# Side-chain edits in a minibinder against an Acidianus HEPN domain protein

The target was a HEPN domain-containing protein from Acidianus, possibly a single domain of it. The site comprised a short strand, its flanking loops, the following helix and the N-terminal segment. The binder, 89 residues long, faced it with two helices and two strands. All structures and binding effects described here were computational predictions, not experimental measurements.

Target sequence: MNTSSLASEFILRSLRNLKEAREAYDDGDKYYTLIRLNECLSNISNAILALYGVYLIEGDPISSLGYLIETRDLDEKSKSLILEIQELERNINVINYFDESSLKSPSVLARDKDLGSFLEKVTKIFEIVQNIFDEFHP

Starting binder sequence: DDEEEFDEEIAEEIIEAVNEKYKRAGRNASDREERAEELAEFVEELFEDFIDEDADVKFEVNVTLWSDKNSPNIFLEFVEIDDDDDDDD

Predicted structure:
């Protein structure tokens, strides 16, 4: 089952998140950069789920990508993409939610070089998903 | 091409109805399994309405509760029907 219209909506939301993340990064707003990148990955994940006929009602879309690995016959590129999304989210979350071993807010823990790297990686992931969408929607 | 667009419209209507029901129920949610069961019953009733309208529906809709290591997720899964092998004479 191919739900391309739904996937397209999530892709458009992720593009907006990515643009907002770039603006926040250029403005030096580290906290908002991380939030917008995380939202971008979530919408990208929902787009991927939608391409395989899955719509999340409750839970975490990035975690839910594991369902596709478990139940679908994915090629190696699609598996690698999902694993990369999940790894990147973990890295973003570690920086964003630093806790009791530090008295500083998450925005103080992020470095510009790390944020630039995250932004570049999410941009690449978005481009890959857009190409996959084009293959599903000839 | 036309059949794919028709199926998407029904799927989108189901998604919209489920989101509305879930939003109204709120998150009383002492138990995710109960929410998933209630949603499954709702989806089943809703899908029967589409069949009664003589829609040419080529998919099923399931409500799935799936867990990774940490927490369960509830989602709709749209599955194409293989519409043929009743072995009718």

Binder strand 2 paired with the target strand through backbone hydrogen bonds, I74 with target I57 and E58, and L76 with target Y55. Each mutant was compared with the parent sequence, the best design at that point, which was replaced only when a mutant improved on it.

## Helix 1 and the target's N-terminus

E8Q/N19E, both in helix 1, was predicted to be neutral. Q8 kept a hydrogen bond to target S5 but lost the one to its backbone, while E19 bonded to and leaned against target Y55 as asparagine had. Amides and carboxylates both accept hydrogen bonds, which may explain the tolerance.

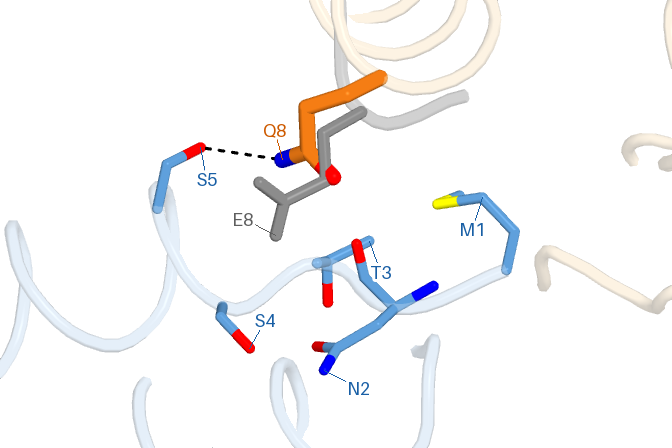
E8Q near target M1 to S5, with the old side chain gray, the new one orange and target residues blue. Dashes in these pictures mark polar contacts in a single prediction; only those that persist from model to model count as bonds in the text.

For E80D, in strand 2, the prediction was also neutral. The shorter acid stayed against target M1 and added a hydrogen bond to its backbone, without evident benefit.

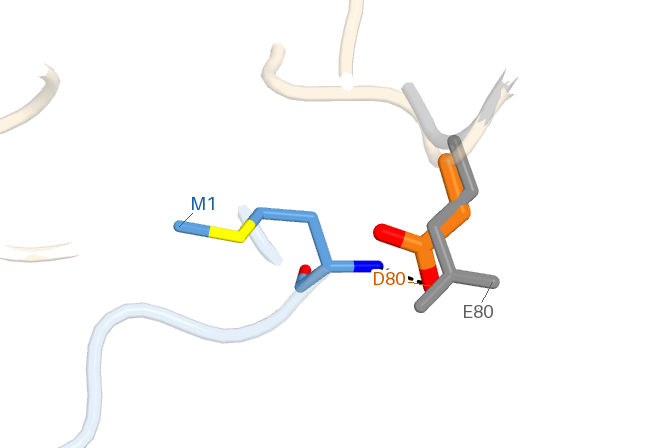
E80D beside target M1.

## Around the paired strands

E12G/F75L was predicted to make no appreciable difference. In helix 1, E12 had only grazed target S5, and glycine made no lasting contact. In strand 2, L75 covered target V54, L56 and Y67 as phenylalanine had, suggesting that this patch needed a hydrophobic side chain but not necessarily a ring.

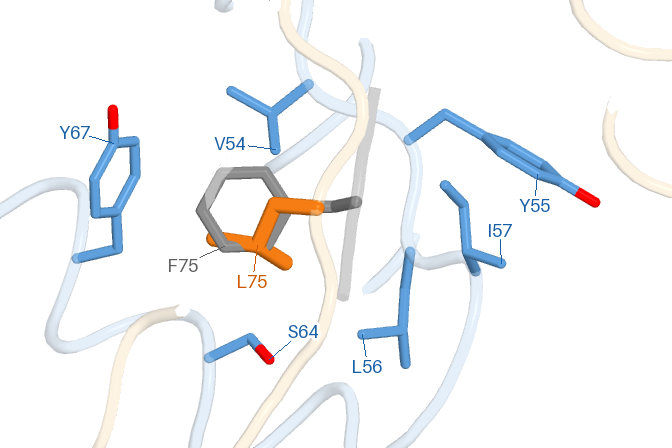
F75L among target V54, L56 and Y67.

The predicted effect of Y22R/T64R was neutral. In helix 1, R22 retained the tyrosine's contact with target I57 but lost its packing and hydrogen bond with target E58, despite carrying the opposite charge. In strand 1, R64 merely brushed target Y67, against which threonine had rested.

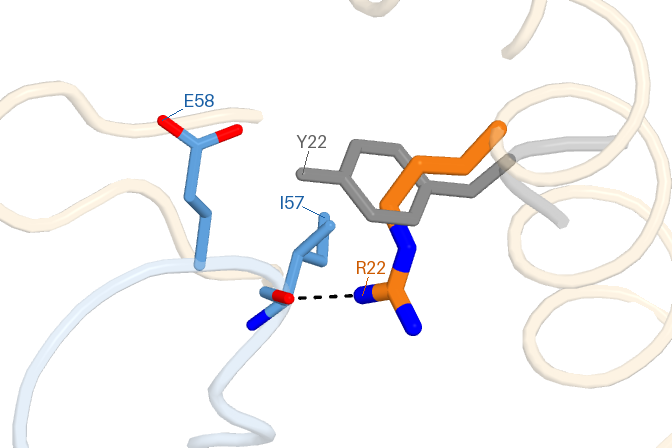
Y22R near target I57 and E58.

N19W, in helix 1, was likewise predicted to be neutral. The indole spread over target L6, F10 and Y55, and bonded to the backbone of target L56 in place of the asparagine's bond to Y55. Binder E8 lost a hydrogen bond to target S5 and binder L76 its packing with target Y55, possibly offsetting the gain.

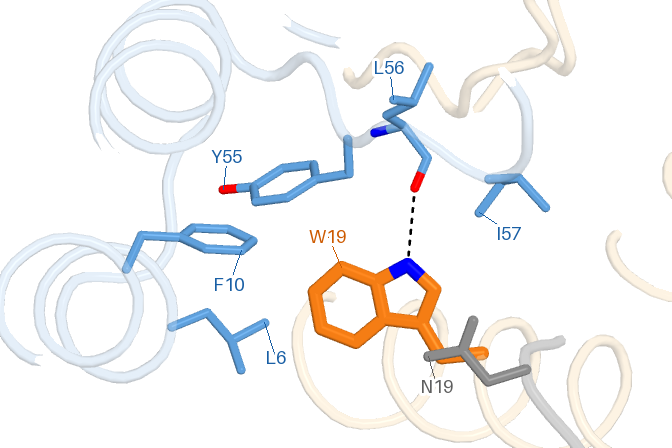
N19W with target L6, F10, Y55 and L56.

With E80Q, predicted binding was essentially unchanged. Like aspartate, glutamine kept the contact with target M1 and bonded to its backbone, so a negative charge appeared unnecessary here.

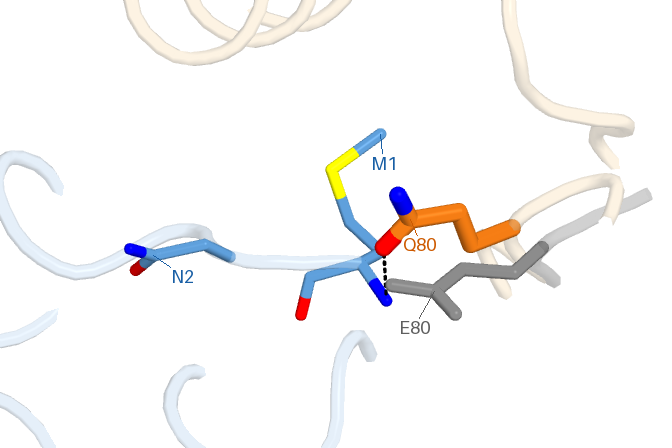
E80Q beside target M1 and N2.

I15V/R32G/R35Y proved neutral in the prediction. In helix 1, the smaller V15 still reached target Y55. Both helix 2 arginines had formed salt bridges with target E58, and neither replacement held a contact. Binder R27 took up a salt bridge with that glutamate, perhaps compensating.

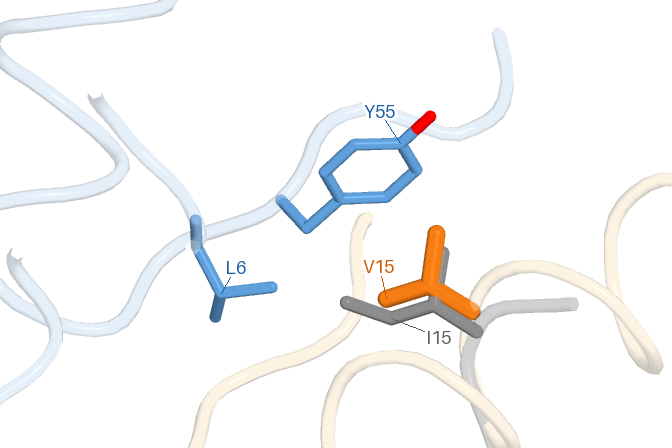
I15V near target L6 and Y55.

L76G/E80M, both in strand 2, was predicted to be strongly deleterious. The binder could no longer be placed reliably, so the new contacts were unknown. L76 had lain against target Y55 and I57, and glycine both removes that hydrophobic cover and tends to destabilize strands. It was the likelier cause, since other replacements of E80 had been tolerated, although methionine was never tested alone.

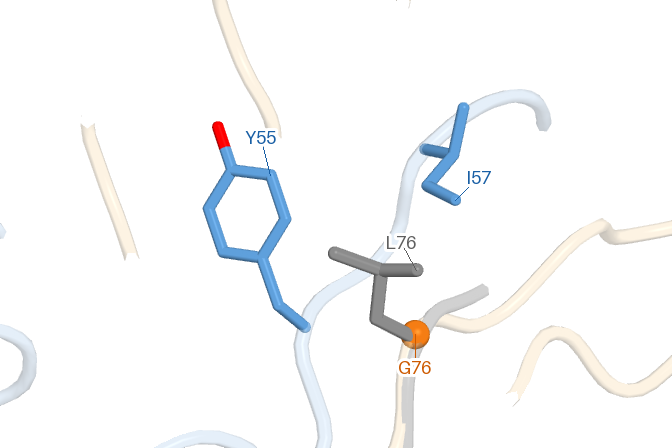
L76G with target Y55 and I57.

## The surface around target L6, Y55 and I57

D7K, in helix 1, was predicted to be beneficial and became the parent sequence. Aspartate had scarcely reached target M1, and lysine made no persistent contact, so direct interactions did not explain the gain. Elsewhere, binder A11 met target Y55, E12 met target L6 and N73 bonded to target S63, while binder I15 and N19 left Y55. Easing repulsion within the binder's very acidic N-terminus may have contributed.

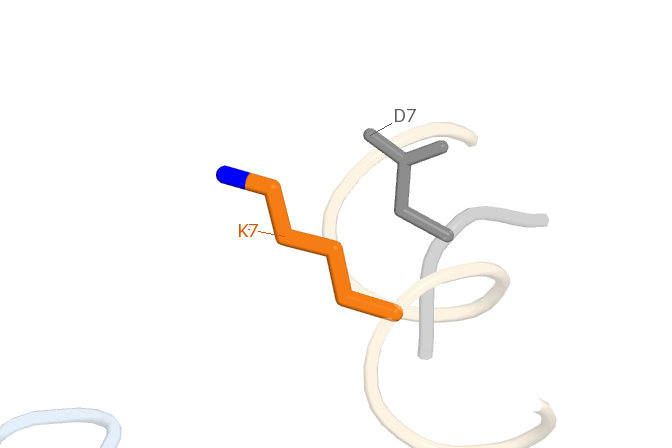
D7K, with the old binder laid onto the new pose and no target residue close enough to be drawn.

N19E/L76F brought a predicted benefit, and both edits were carried forward. Position 19 had no stable target contact before or after. F76 preserved the backbone pairing and the contacts with target Y55 and I57, while binder I15 returned to Y55 and binder L39 to I57. The larger ring plausibly filled this hydrophobic space better, though the two edits were not separated.

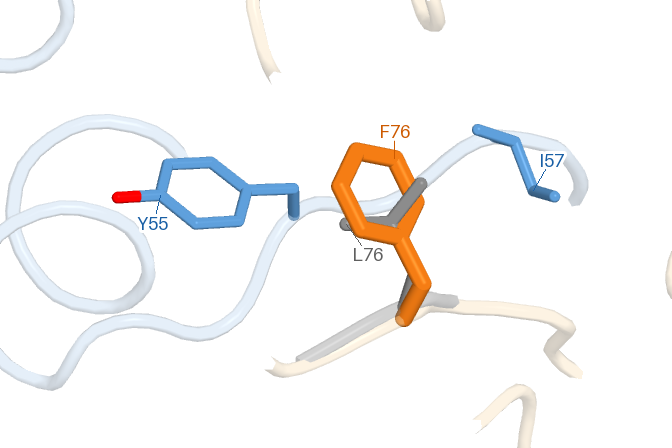
L76F against target Y55 and I57.

E12D/F76L was predicted to be deleterious. E12 had touched target L6 while lying close to the like-charged target E9, and the shorter aspartate lost contact. Leucine kept the partners of F76, but binder A11 left target Y55 and binder N73 lost its bond to target S63. Either edit could have been responsible.

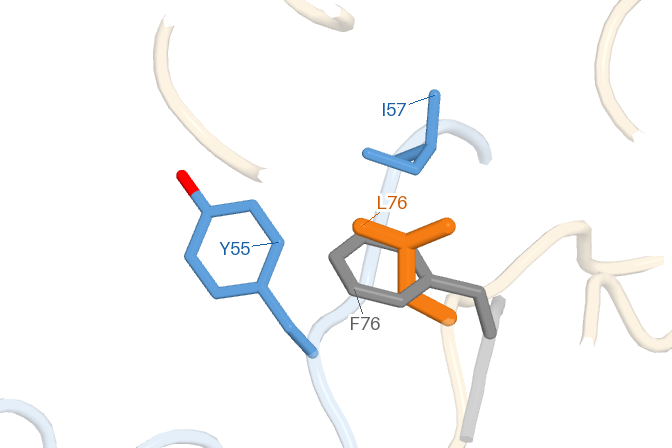
F76L beside target Y55 and I57.

The prediction for E8Q/E12H/F76L was deleterious too. E8 had engaged target S4 and S5, whereas Q8 bonded to S5 and the backbone of target N2 and lay against target T3. H12 found no regular partner. L76 retained the backbone pairing and target I57, but neither its side chain nor binder A11 rested against target Y55 any longer.

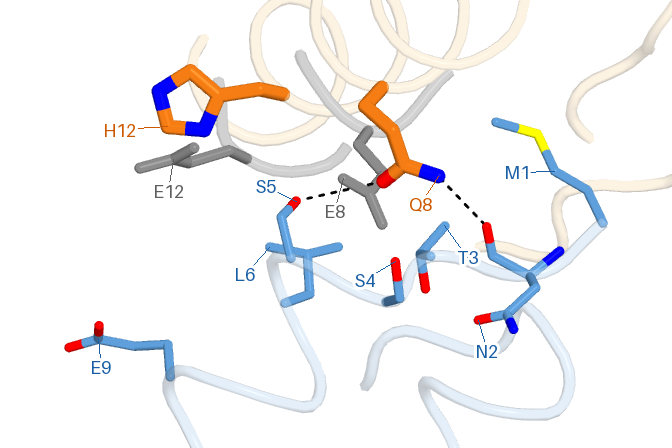
E8Q and E12H near target N2 to L6 and E9.

E8Q/E12H/K21E, all in helix 1, was predicted to be beneficial and became the parent sequence. Q8 left target S4 and S5 to bond with target Y55 and the backbone of L6. H12 kept the contact with target L6 and replaced the like-charge pairing with a hydrogen bond to target E9. Binder S71 also bonded to target S63. Position 21 had no lasting contact as either residue. The contrast with the preceding mutant suggested that Q8 and H12 needed F76 to settle this way, although an indirect effect of K21E remained possible.

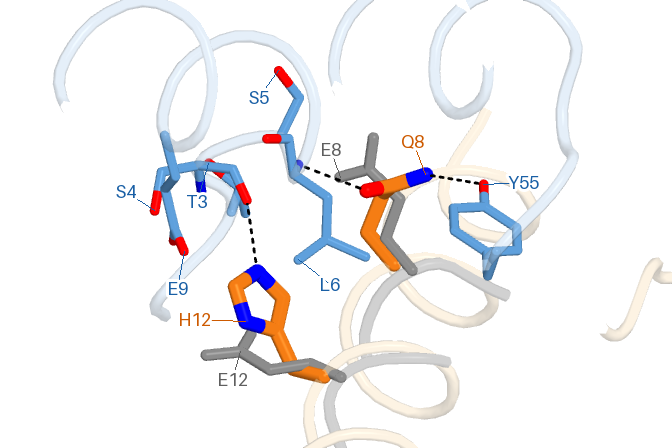
E8Q and E12H with target S5, L6, E9 and Y55.

## Strand 2 and target S63

S71Y/F76L/V79I, all in strand 2, was predicted to be deleterious. Y71 lost the serine's bond to target S63, and I79 only skimmed target M1, where valine had made no contact. L76 lost its side-chain contact with target Y55, binder A11 also left that tyrosine, and binder Q8 moved back to target N2 and S5.

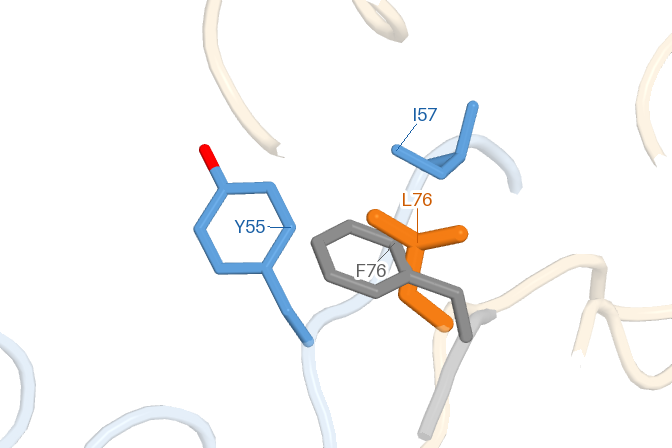
F76L near target Y55 and I57.

S71Y/F76L was again deleterious in the prediction. Y71 held no contact, L76 covered target I57 but not Y55, and binder Q8 and A11 withdrew from Y55 as before. V79I was therefore not needed for the decline.

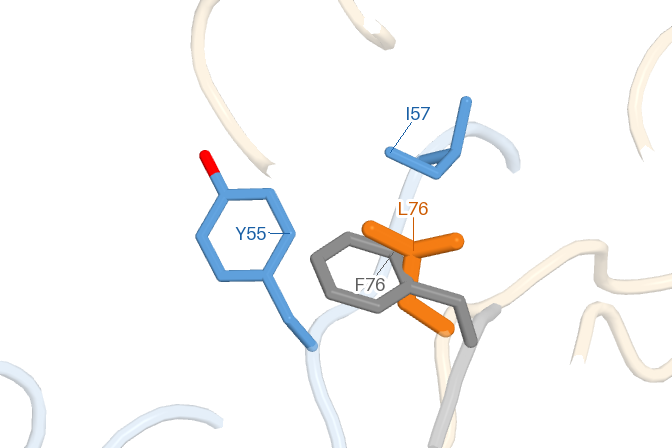
F76L alongside target Y55 and I57.

N62V/S71Y was predicted to be neutral. Position 62, in strand 1, had no sustained target contact with either side chain. Y71 traded the serine's hydrogen bond for packing against target D60 and S63. Its tolerance here pointed to F76L as the likelier cause of the preceding losses, unless N62V had masked a cost.

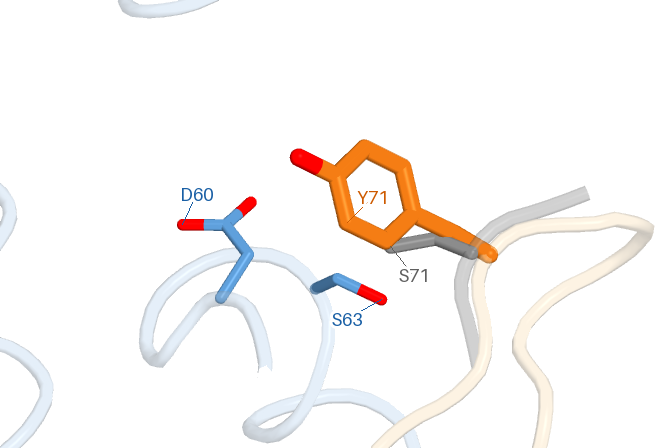
S71Y beside target D60 and S63.

## What the target wanted from a binder

The best design combined D7K/E8Q/E12H/N19E/K21E/L76F. It was predicted to bind far better than the starting design, with a confidently modelled interface.

Final binder sequence: DDEEEFKQEIAHEIIEAVEEEYKRAGRNASDREERAEELAEFVEELFEDFIDEDADVKFEVNVTLWSDKNSPNIFFEFVEIDDDDDDDD

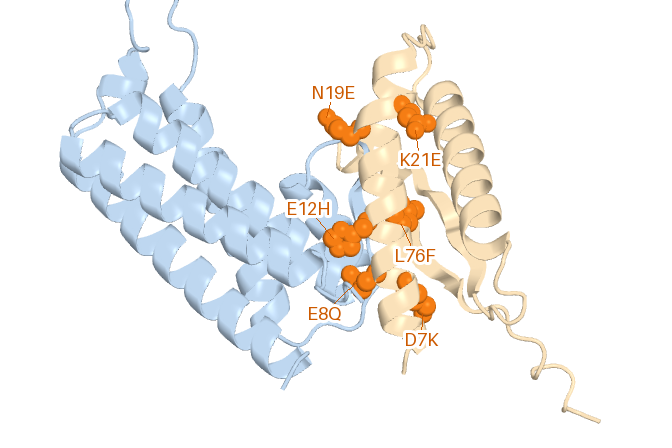
The whole final complex, with the target pale blue, the binder pale orange and side chains that differ from the start as orange spheres.

The predictions favored a strand paired with target Y55 to E58, with hydrophobic side chains on both faces. Binder I74 and F76, helped by A11, I15, V18, L39 and F78, covered target Y55 and I57. On the other face, position 75 accepted phenylalanine or leucine against target V54, L56 and Y67. Binder W66, N73 and E77 supplied further contacts to the adjoining target helix and loops but were never varied.

With F76 and E21 present, the predictions also favored glutamine at binder position 8, bonding to target Y55 and the L6 backbone, and histidine rather than an acid at position 12, beside target E9. Lysine was preferred to aspartate at position 7, apparently indirectly. Target E58 consistently had an arginine partner, though which one could vary, and extra contacts at binder positions 19 and 80 brought no predicted gain. The clearest thing to avoid was a smaller side chain at binder position 76: every mutant that shrank it was predicted to be deleterious, although each also carried other edits.